The target was a DUF3168 domain-containing protein. Its site for the binder, a 123-residue nanobody, spanned a helical surface and the neighbouring strands and loops, including the C-terminal tail. Every structure and every effect on binding described here was computed, not measured.

Target sequence: MIDVSNRVLANIKTYVAETCKNVSNYSSKSPPAFPAVSVVQIDNQDACMDLENSENAVKSVIKIQCYSNKNITESRNIINQCCDAMRQMGYIRSYGPKPVDNASDTNIYRTVARFNRLVSSVNEIEKF

Starting nanobody: EVQLVESGGGVVQPGGSLRLSCAASGFISEFNFMYWYRQAAGIERELIASINNLGGTAYVDSVKGRFTISRDNSENTMYLQMNSLRAEDTGLYYCTALLAIRRRGFYAPYDYWGQGTLVTVSS

Here is the predicted structure of the unmutated complex.
Amino acid sequence: MIDVSNRVLANIKTYVAETCKNVSNYSSKSPPAFPAVSVVQIDNQDACMDLENSENAVKSVIKIQCYSNKNITESRNIINQCCDAMRQMGYIRSYGPKPVDNASDTNIYRTVARFNRLVSSVNEIEKF
Amino acid sequence: EVQLVESGGGVVQPGGSLRLSCAASGFISEFNFMYWYRQAAGIERELIASINNLGGTAYVDSVKGRFTISRDNSENTMYLQMNSLRAEDTGLYYCTALLAIRRRGFYAPYDYWGQGTLVTVSS
């Protein structure tokens, strides 16, 4: 039940400000403007182990999608900046970045990456 | 232990300017992100500006173009320049900082908060 916070969005915005103005936490809808970044939390269950006898640890999984209506190079450049921001927040990349086929609209160039982190307290959850 | 101390708040008229400072007892160059929040009476704290360790910035729409966040590592201080102040900018302003450290197989973000400095915009 952990939502992507305004702080995570703000941190990503500081990294992509010159290359992408459209950064949102909405899932998988077509963006209203290009280029765009979507930042969505997709798994917040206790993922691994009880480190000290409790289920206080929650796996935070964030999926980032970047969309370009110009070319894949623009999409790739933007998602690389997002990867930098996520690393600075303590996330480990678990997938990608990779281009994803967009067969229903071949003029949209999409890249996807996923990141995870064990979040070990309610206090960290509330801060994000 | 890192402590953050805000200063520079006060009473100004609409259209006026203030510069807030956030002094740190540790080195601000080590923080991955620093932020300004504000809180008006009866309202939850609102993130209004952020700056990363490379100098990149982001703002909420309500302050964009009027407020400028900056940091000066040589003075170990973060600033918020507030121009064209409005009555709705009245509130308690907090600086915060994030340091993400790896601990025993976790990345553990540490959050530091100041106690706040009051800004009152009134005619």

Residues were numbered sequentially along each chain, not by an antibody scheme. In the starting model, CDR1 and CDR2 lay against target N11, T14, Y15 and Q88, while CDR3 reached target R7, R117 and F128. Each variant was made from and compared with the baseline, meaning the best design up to that point.

The binder bearing F33N and A100L was predicted to stick to the target far worse than the baseline. F33 in CDR1 had rested against target N11, Y15, Q88 and M89, whereas A100 in CDR3 had only grazed target Q88, M89 and G90. The variant could not be placed reliably. Loss of the aromatic ring was a plausible cause, although the two swaps were not separated.

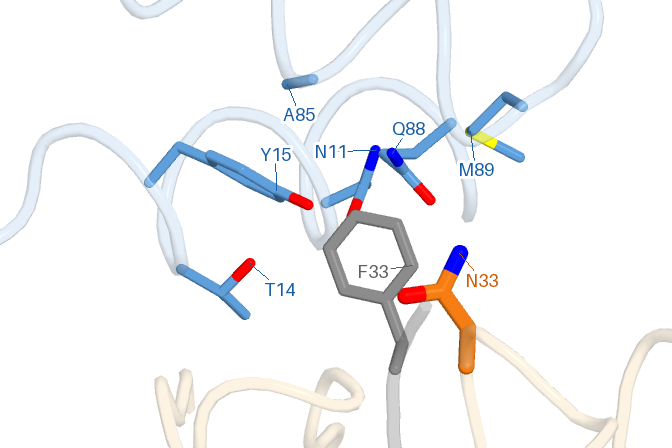
Binder swap F33N near target N11, Y15, Q88 and M89, with the old side chain gray, the new one orange and target residues blue. The close-ups each come from a single predicted structure, whose polar contacts are dashed; the text follows the consensus of the predictions, so the two can differ.

In silico, the affinity of the variant with N53S and G56H declined relative to the baseline. In CDR2, the shorter S53 lost the hydrogen bonds to target Y15 and Q88, while H56 gained packing and a backbone hydrogen bond at target T14. The binder also shifted, moving its F106 from target L118 and S120 to I92. The new contacts apparently did not repay the losses.

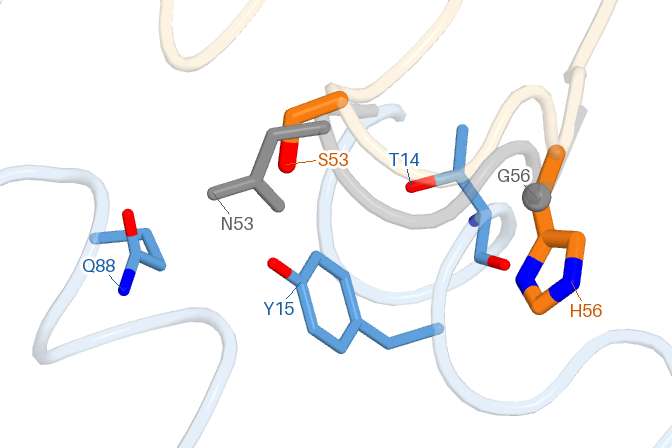
Binder swaps N53S and G56H beside target T14, Y15 and Q88.

Relative to the baseline, N52A was expected to bind far worse. This CDR2 asparagine had hydrogen-bonded to target T14, including its backbone, and lain against T14 and Y15. Alanine's side chain cannot form such bonds, and no dependable binding arrangement emerged, suggesting that the starting design relied on them.

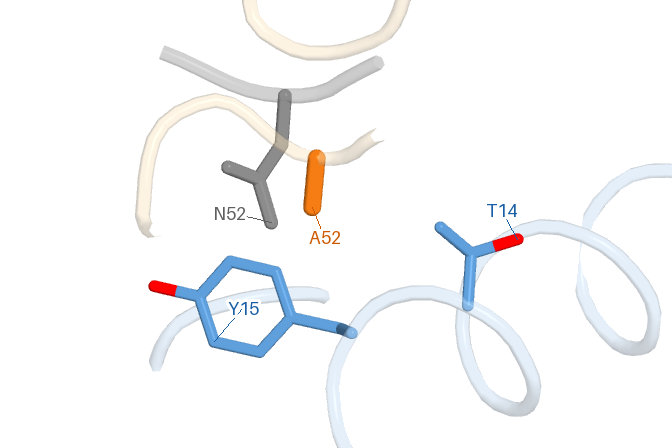
Binder swap N52A beside target T14 and Y15.

Following D111Y, the modelled complex was far less stable. D111 in CDR3 had formed a salt bridge with target R7 and contacted K127. Tyrosine removed the negative charge and added bulk, either of which might explain why the binder's position became uncertain.

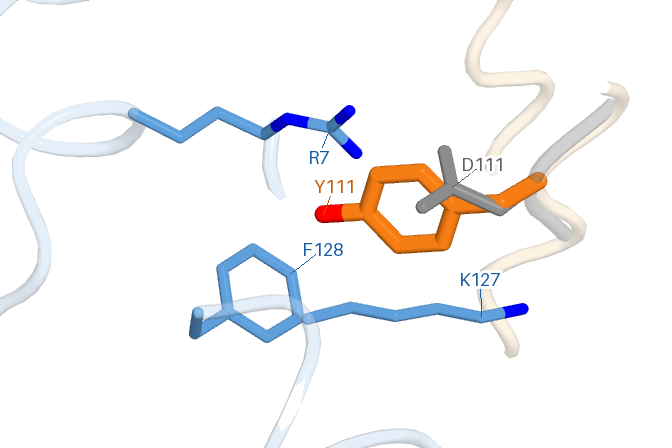
Binder swap D111Y laid onto the baseline pose, with target R7, K127 and F128.

As for P109E, the binder ended up with weaker predicted binding. In CDR3, proline's contact with target F128 gave way to a salt bridge between E109 and target R117. The rigid, nonpolar ring seemed to be worth more here than an ion pair that had to compete with water.

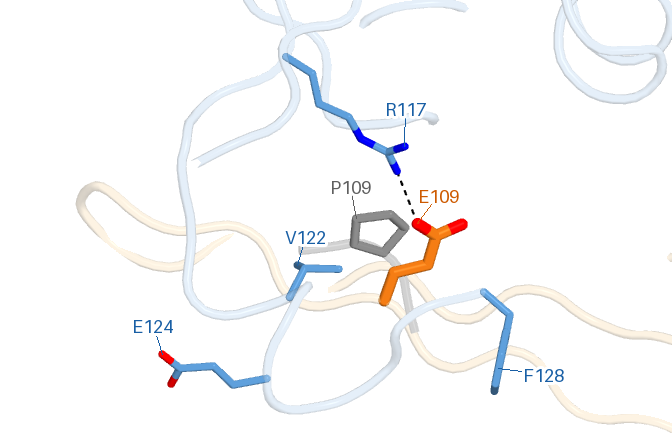
Binder swap P109E among target R117, V122, E124 and F128.

The binder bearing F33H was computed to hold the target far less well than the baseline, with no trustworthy placement. Histidine kept an aromatic ring, but a smaller and more polar one, which probably made a poor partner for target Y15 and M89.

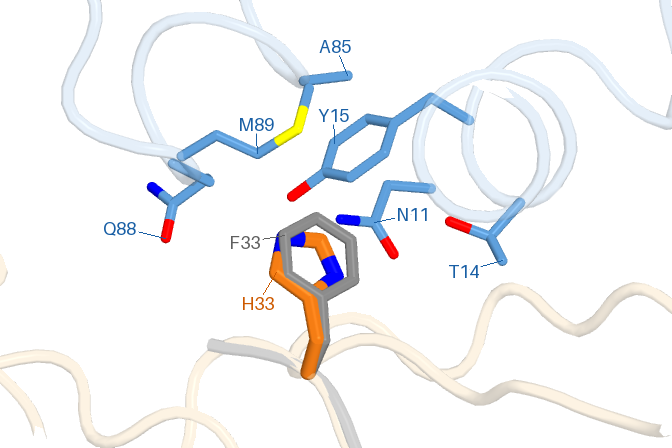
Binder swap F33H laid onto the baseline pose, with target N11, Y15, Q88 and M89.

In silico, the affinity of the variant with T96A and D111G fell far below the baseline's. Both CDR3 residues had engaged target R7, T96 through a hydrogen bond and D111 through its salt bridge. With both polar groups gone, no reliable complex was found, and the share of each swap could not be determined from this pair.

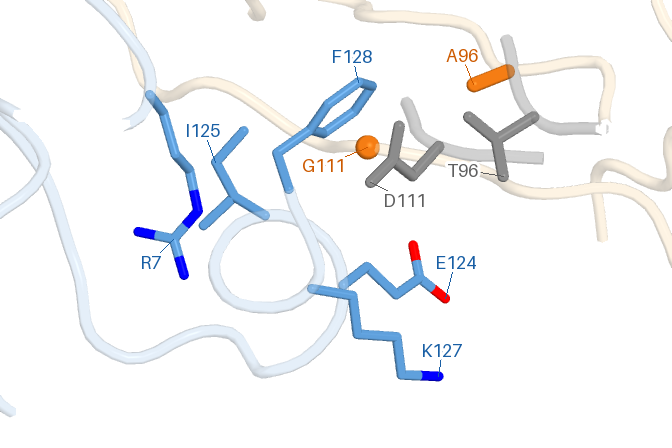
Binder swaps T96A and D111G near target R7, K127 and F128.

Relative to the baseline, S50F was predicted to bind far worse. The small serine in CDR2 had only brushed target A10 and T14. There may have been no room for a phenyl ring so close to the helix, though the variant's placement was too uncertain to confirm a clash.

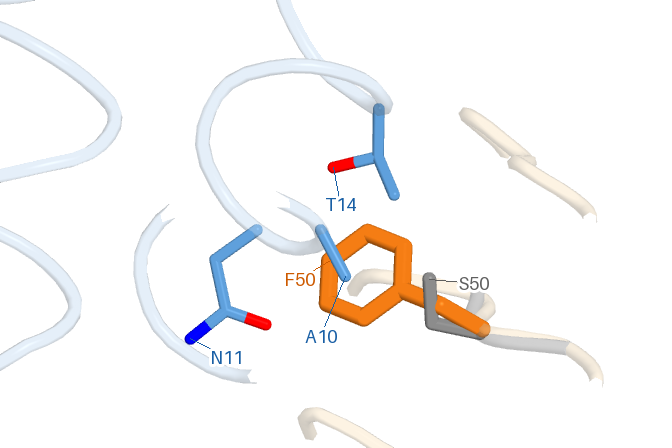
Binder swap S50F laid onto the baseline pose, with target A10, N11 and T14.

Following F106M, the modelled complex was about equally stable. Methionine preserved this CDR3 position's contact with target L118 but not with S120, suggesting that a flexible nonpolar chain could stand in for the ring. The swap was not kept, and the starting design remained the baseline.

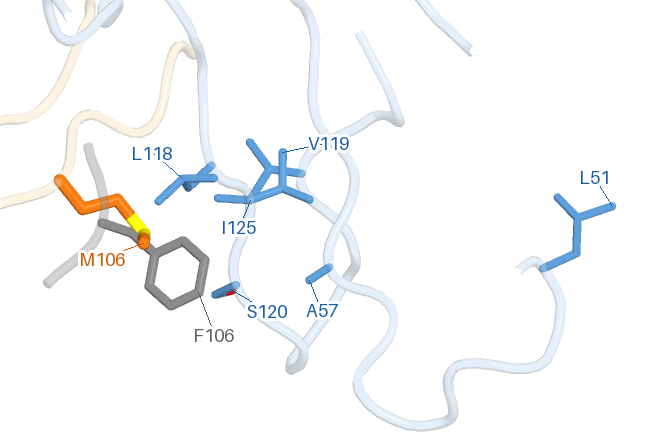
Binder swap F106M near target L118, V119 and S120.

As for T96V, the binder ended up binding better in the prediction, and this variant became the baseline. Valine resembles threonine in shape but has a methyl in place of the hydroxyl, so the hydrogen bond to target R7 dwindled to a marginal touch. Binder F106 also lost contact with target S120. The contacts did not explain the gain; a nonpolar side chain may simply have fitted the surroundings better.

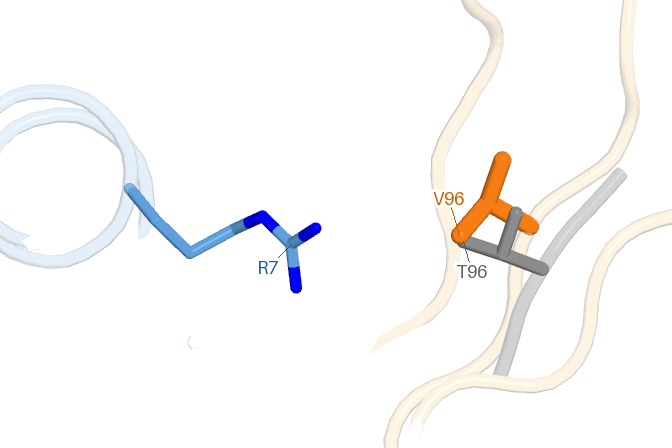
Binder swap T96V beside target R7.

The binder bearing F33L was predicted to stick far worse than the new baseline and could not be positioned with confidence. Leucine is hydrophobic but lacks the broad, flat face that had met target N11, Y15, Q88 and M89. Together with the histidine result, this implied that the patch needed both the shape and the nonpolar character of phenylalanine.

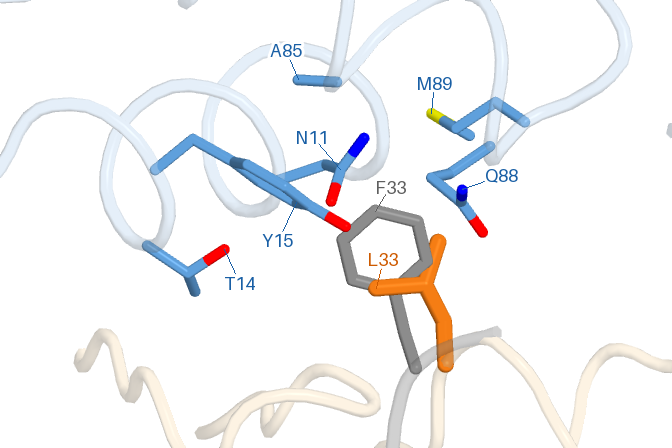
Binder swap F33L among target N11, Y15, Q88 and M89.

With N52A added to the T96V baseline, computed affinity declined. A52 still touched target T14 and Y15 but made no hydrogen bonds. The binder shifted: its Y35 and S50 gained hydrogen bonds to target R7 and T14, respectively, and its A100 met target Q88. However, binder N32 lost its bond to the target Q88 backbone, and F33 drew away from target Q88 and M89. The swap was not kept.

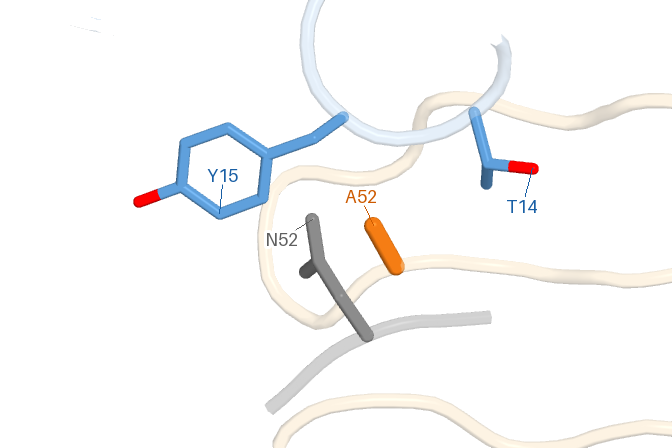
Binder swap N52A with target T14 and Y15.

Relative to the baseline, the variant with L54N and F106Y was expected to bind better, and both swaps were carried forward. Packing loosened at both sites, leaving N54 in CDR2 just within reach of target Y15 and Y106 just within reach of target L118. More polar side chains may have suited these positions, but the contacts offered no clear explanation, and neither swap could be credited alone.

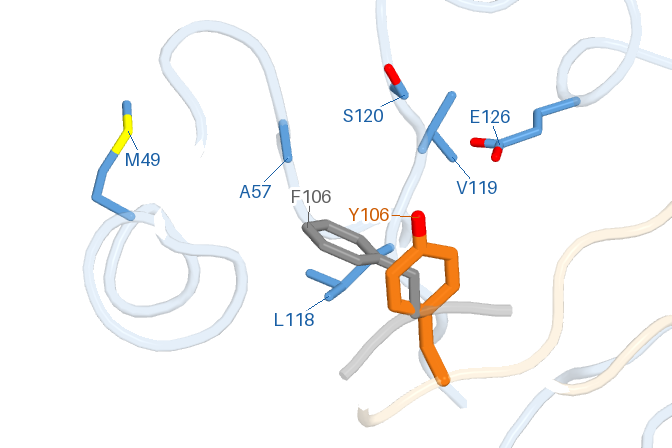
Binder swap F106Y near target L118, S120 and E126.

Following Y106H and D111Y, the modelled complex was far less stable and had no well-defined arrangement. Binder Y106 had scarcely met target L118, whereas D111 had paired with target R7 and lain against F128. Since D111Y alone had been very damaging earlier, it was the likelier cause.

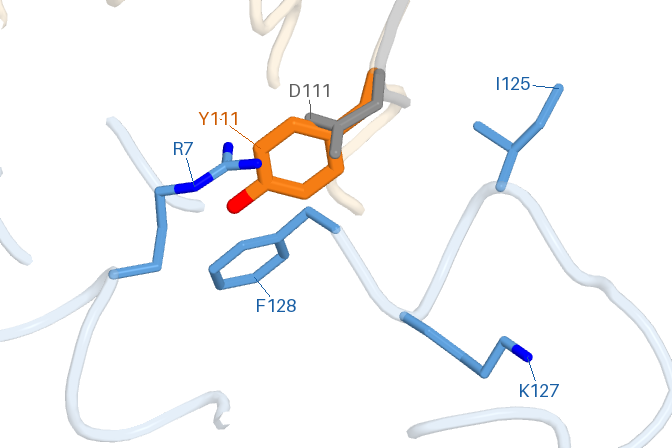
Binder swap D111Y laid onto the baseline pose, with target R7, I125, K127 and F128.

As for Y35I, the binder ended up with far weaker predicted binding and no reliable placement. Y35 in CDR1 had both leaned on and hydrogen-bonded to target R7 and N11. Isoleucine, shorter and without a hydroxyl, presumably could not fill that double role.

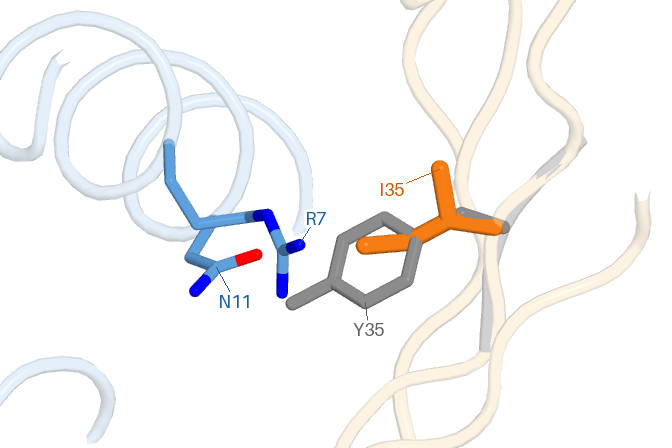
Binder swap Y35I laid onto the baseline pose, with target R7 and N11.

The binder bearing L98V and R104L, both in CDR3, was computed to stick less well than the baseline. L98 had rested on target F128, while the shorter V98 only skimmed target R7. The binder shifted, bringing its L47 onto target A10 but parting its P109 from target F128 and loosening its N32 against target Q88. Position 104 made no lasting target contact in either form, so L98V seemed the likelier cause, though it was not tested alone.

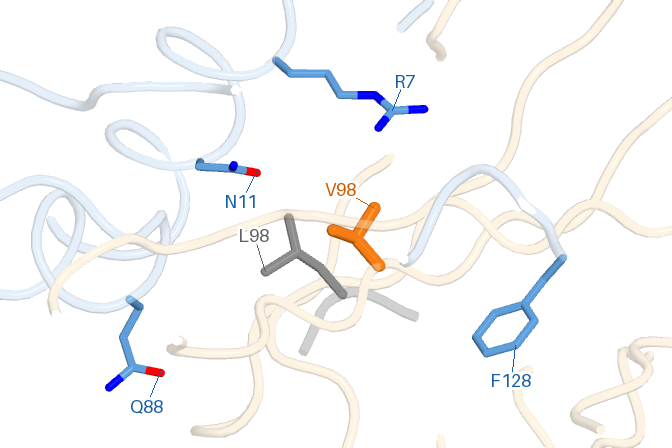
Binder swap L98V near target R7, N11, Q88 and F128.

With N52A made in the baseline carrying T96V, L54N and F106Y, affinity in silico improved, and the swap was kept. A52 retained contact with target Y15 but lost the hydrogen bonds to T14. Binder S50 now bonded to target T14, and binder N54 settled against target Y15 and bonded to its backbone, although F33 and Y35 in CDR1 gave up some packing. The S50 bond had also appeared in the previous N52A variant, so the difference plausibly lay with N54, whose amide could supply a bond that leucine's side chain could not.

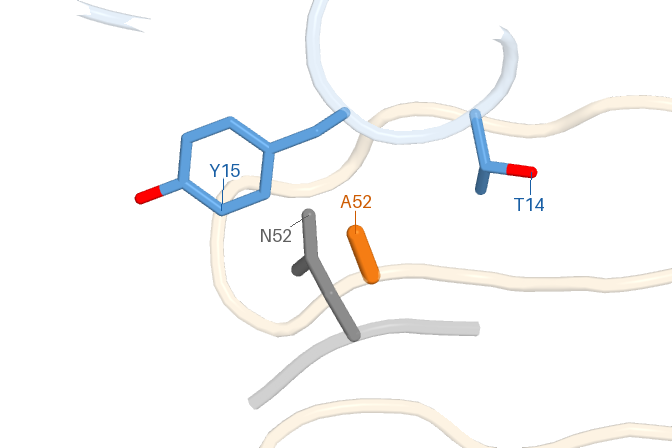
Binder swap N52A next to target T14 and Y15.

Relative to this baseline, F31T was predicted to bind worse and was not kept. Neither residue at this CDR1 position made sustained contact with the target, yet the hydrogen bond from binder S50 to target T14 disappeared. The effect was probably indirect, perhaps through the shape of the binder's loops.

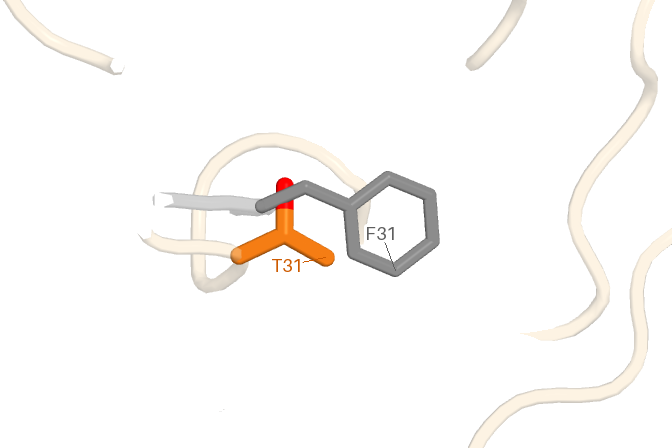
Binder swap F31T, with no target residue close enough to be drawn.

The best design overall carried N52A, L54N, T96V and F106Y. It was predicted to bind far better than the starting nanobody, and its interface was modelled with confidence.

Final nanobody: EVQLVESGGGVVQPGGSLRLSCAASGFISEFNFMYWYRQAAGIERELIASIANNGGTAYVDSVKGRFTISRDNSENTMYLQMNSLRAEDTGLYYCVALLAIRRRGYYAPYDYWGQGTLVTVSS

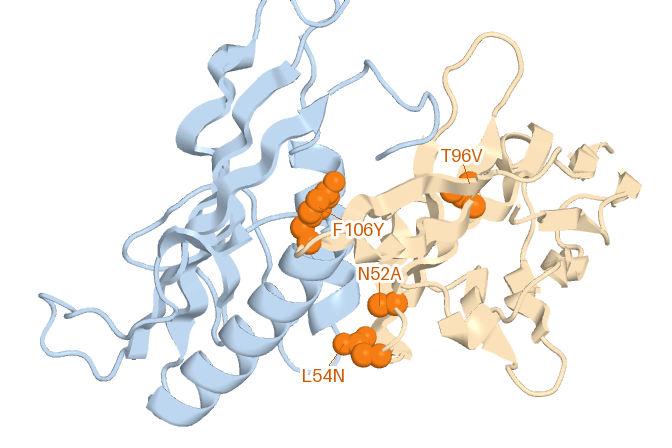
The whole final complex, with the target pale blue, the binder pale orange and the side chains that differ from the start as orange spheres.

Taken together, the predictions favored a binder that met the target's helices with two aromatic residues and an acid: F33 against target N11 and Y15, Y35 hydrogen-bonded to target R7 and N11, and D111 paired with target R7. At the target's tail, they favored nonpolar L98 and P109 against target F128, with backbone hydrogen bonds from binder P109 and D111 to target F128 and E126. Around target T14, Y15 and Q88, they favored compact hydrogen-bonding side chains, supplied by binder N32, S50, N53 and N54. Alanine was preferred at binder position 52 only once N54 and Y106 were present, valine was preferred to threonine at 96, and position 106 tolerated several large side chains.

The changes to avoid, according to the predictions, were replacing the rings at binder positions 33 and 35, removing the charge at 111, adding bulk at 50 and trading the proline at 109 for a salt bridge. They also favored keeping binder F31, even though it made no consistent contact with the target.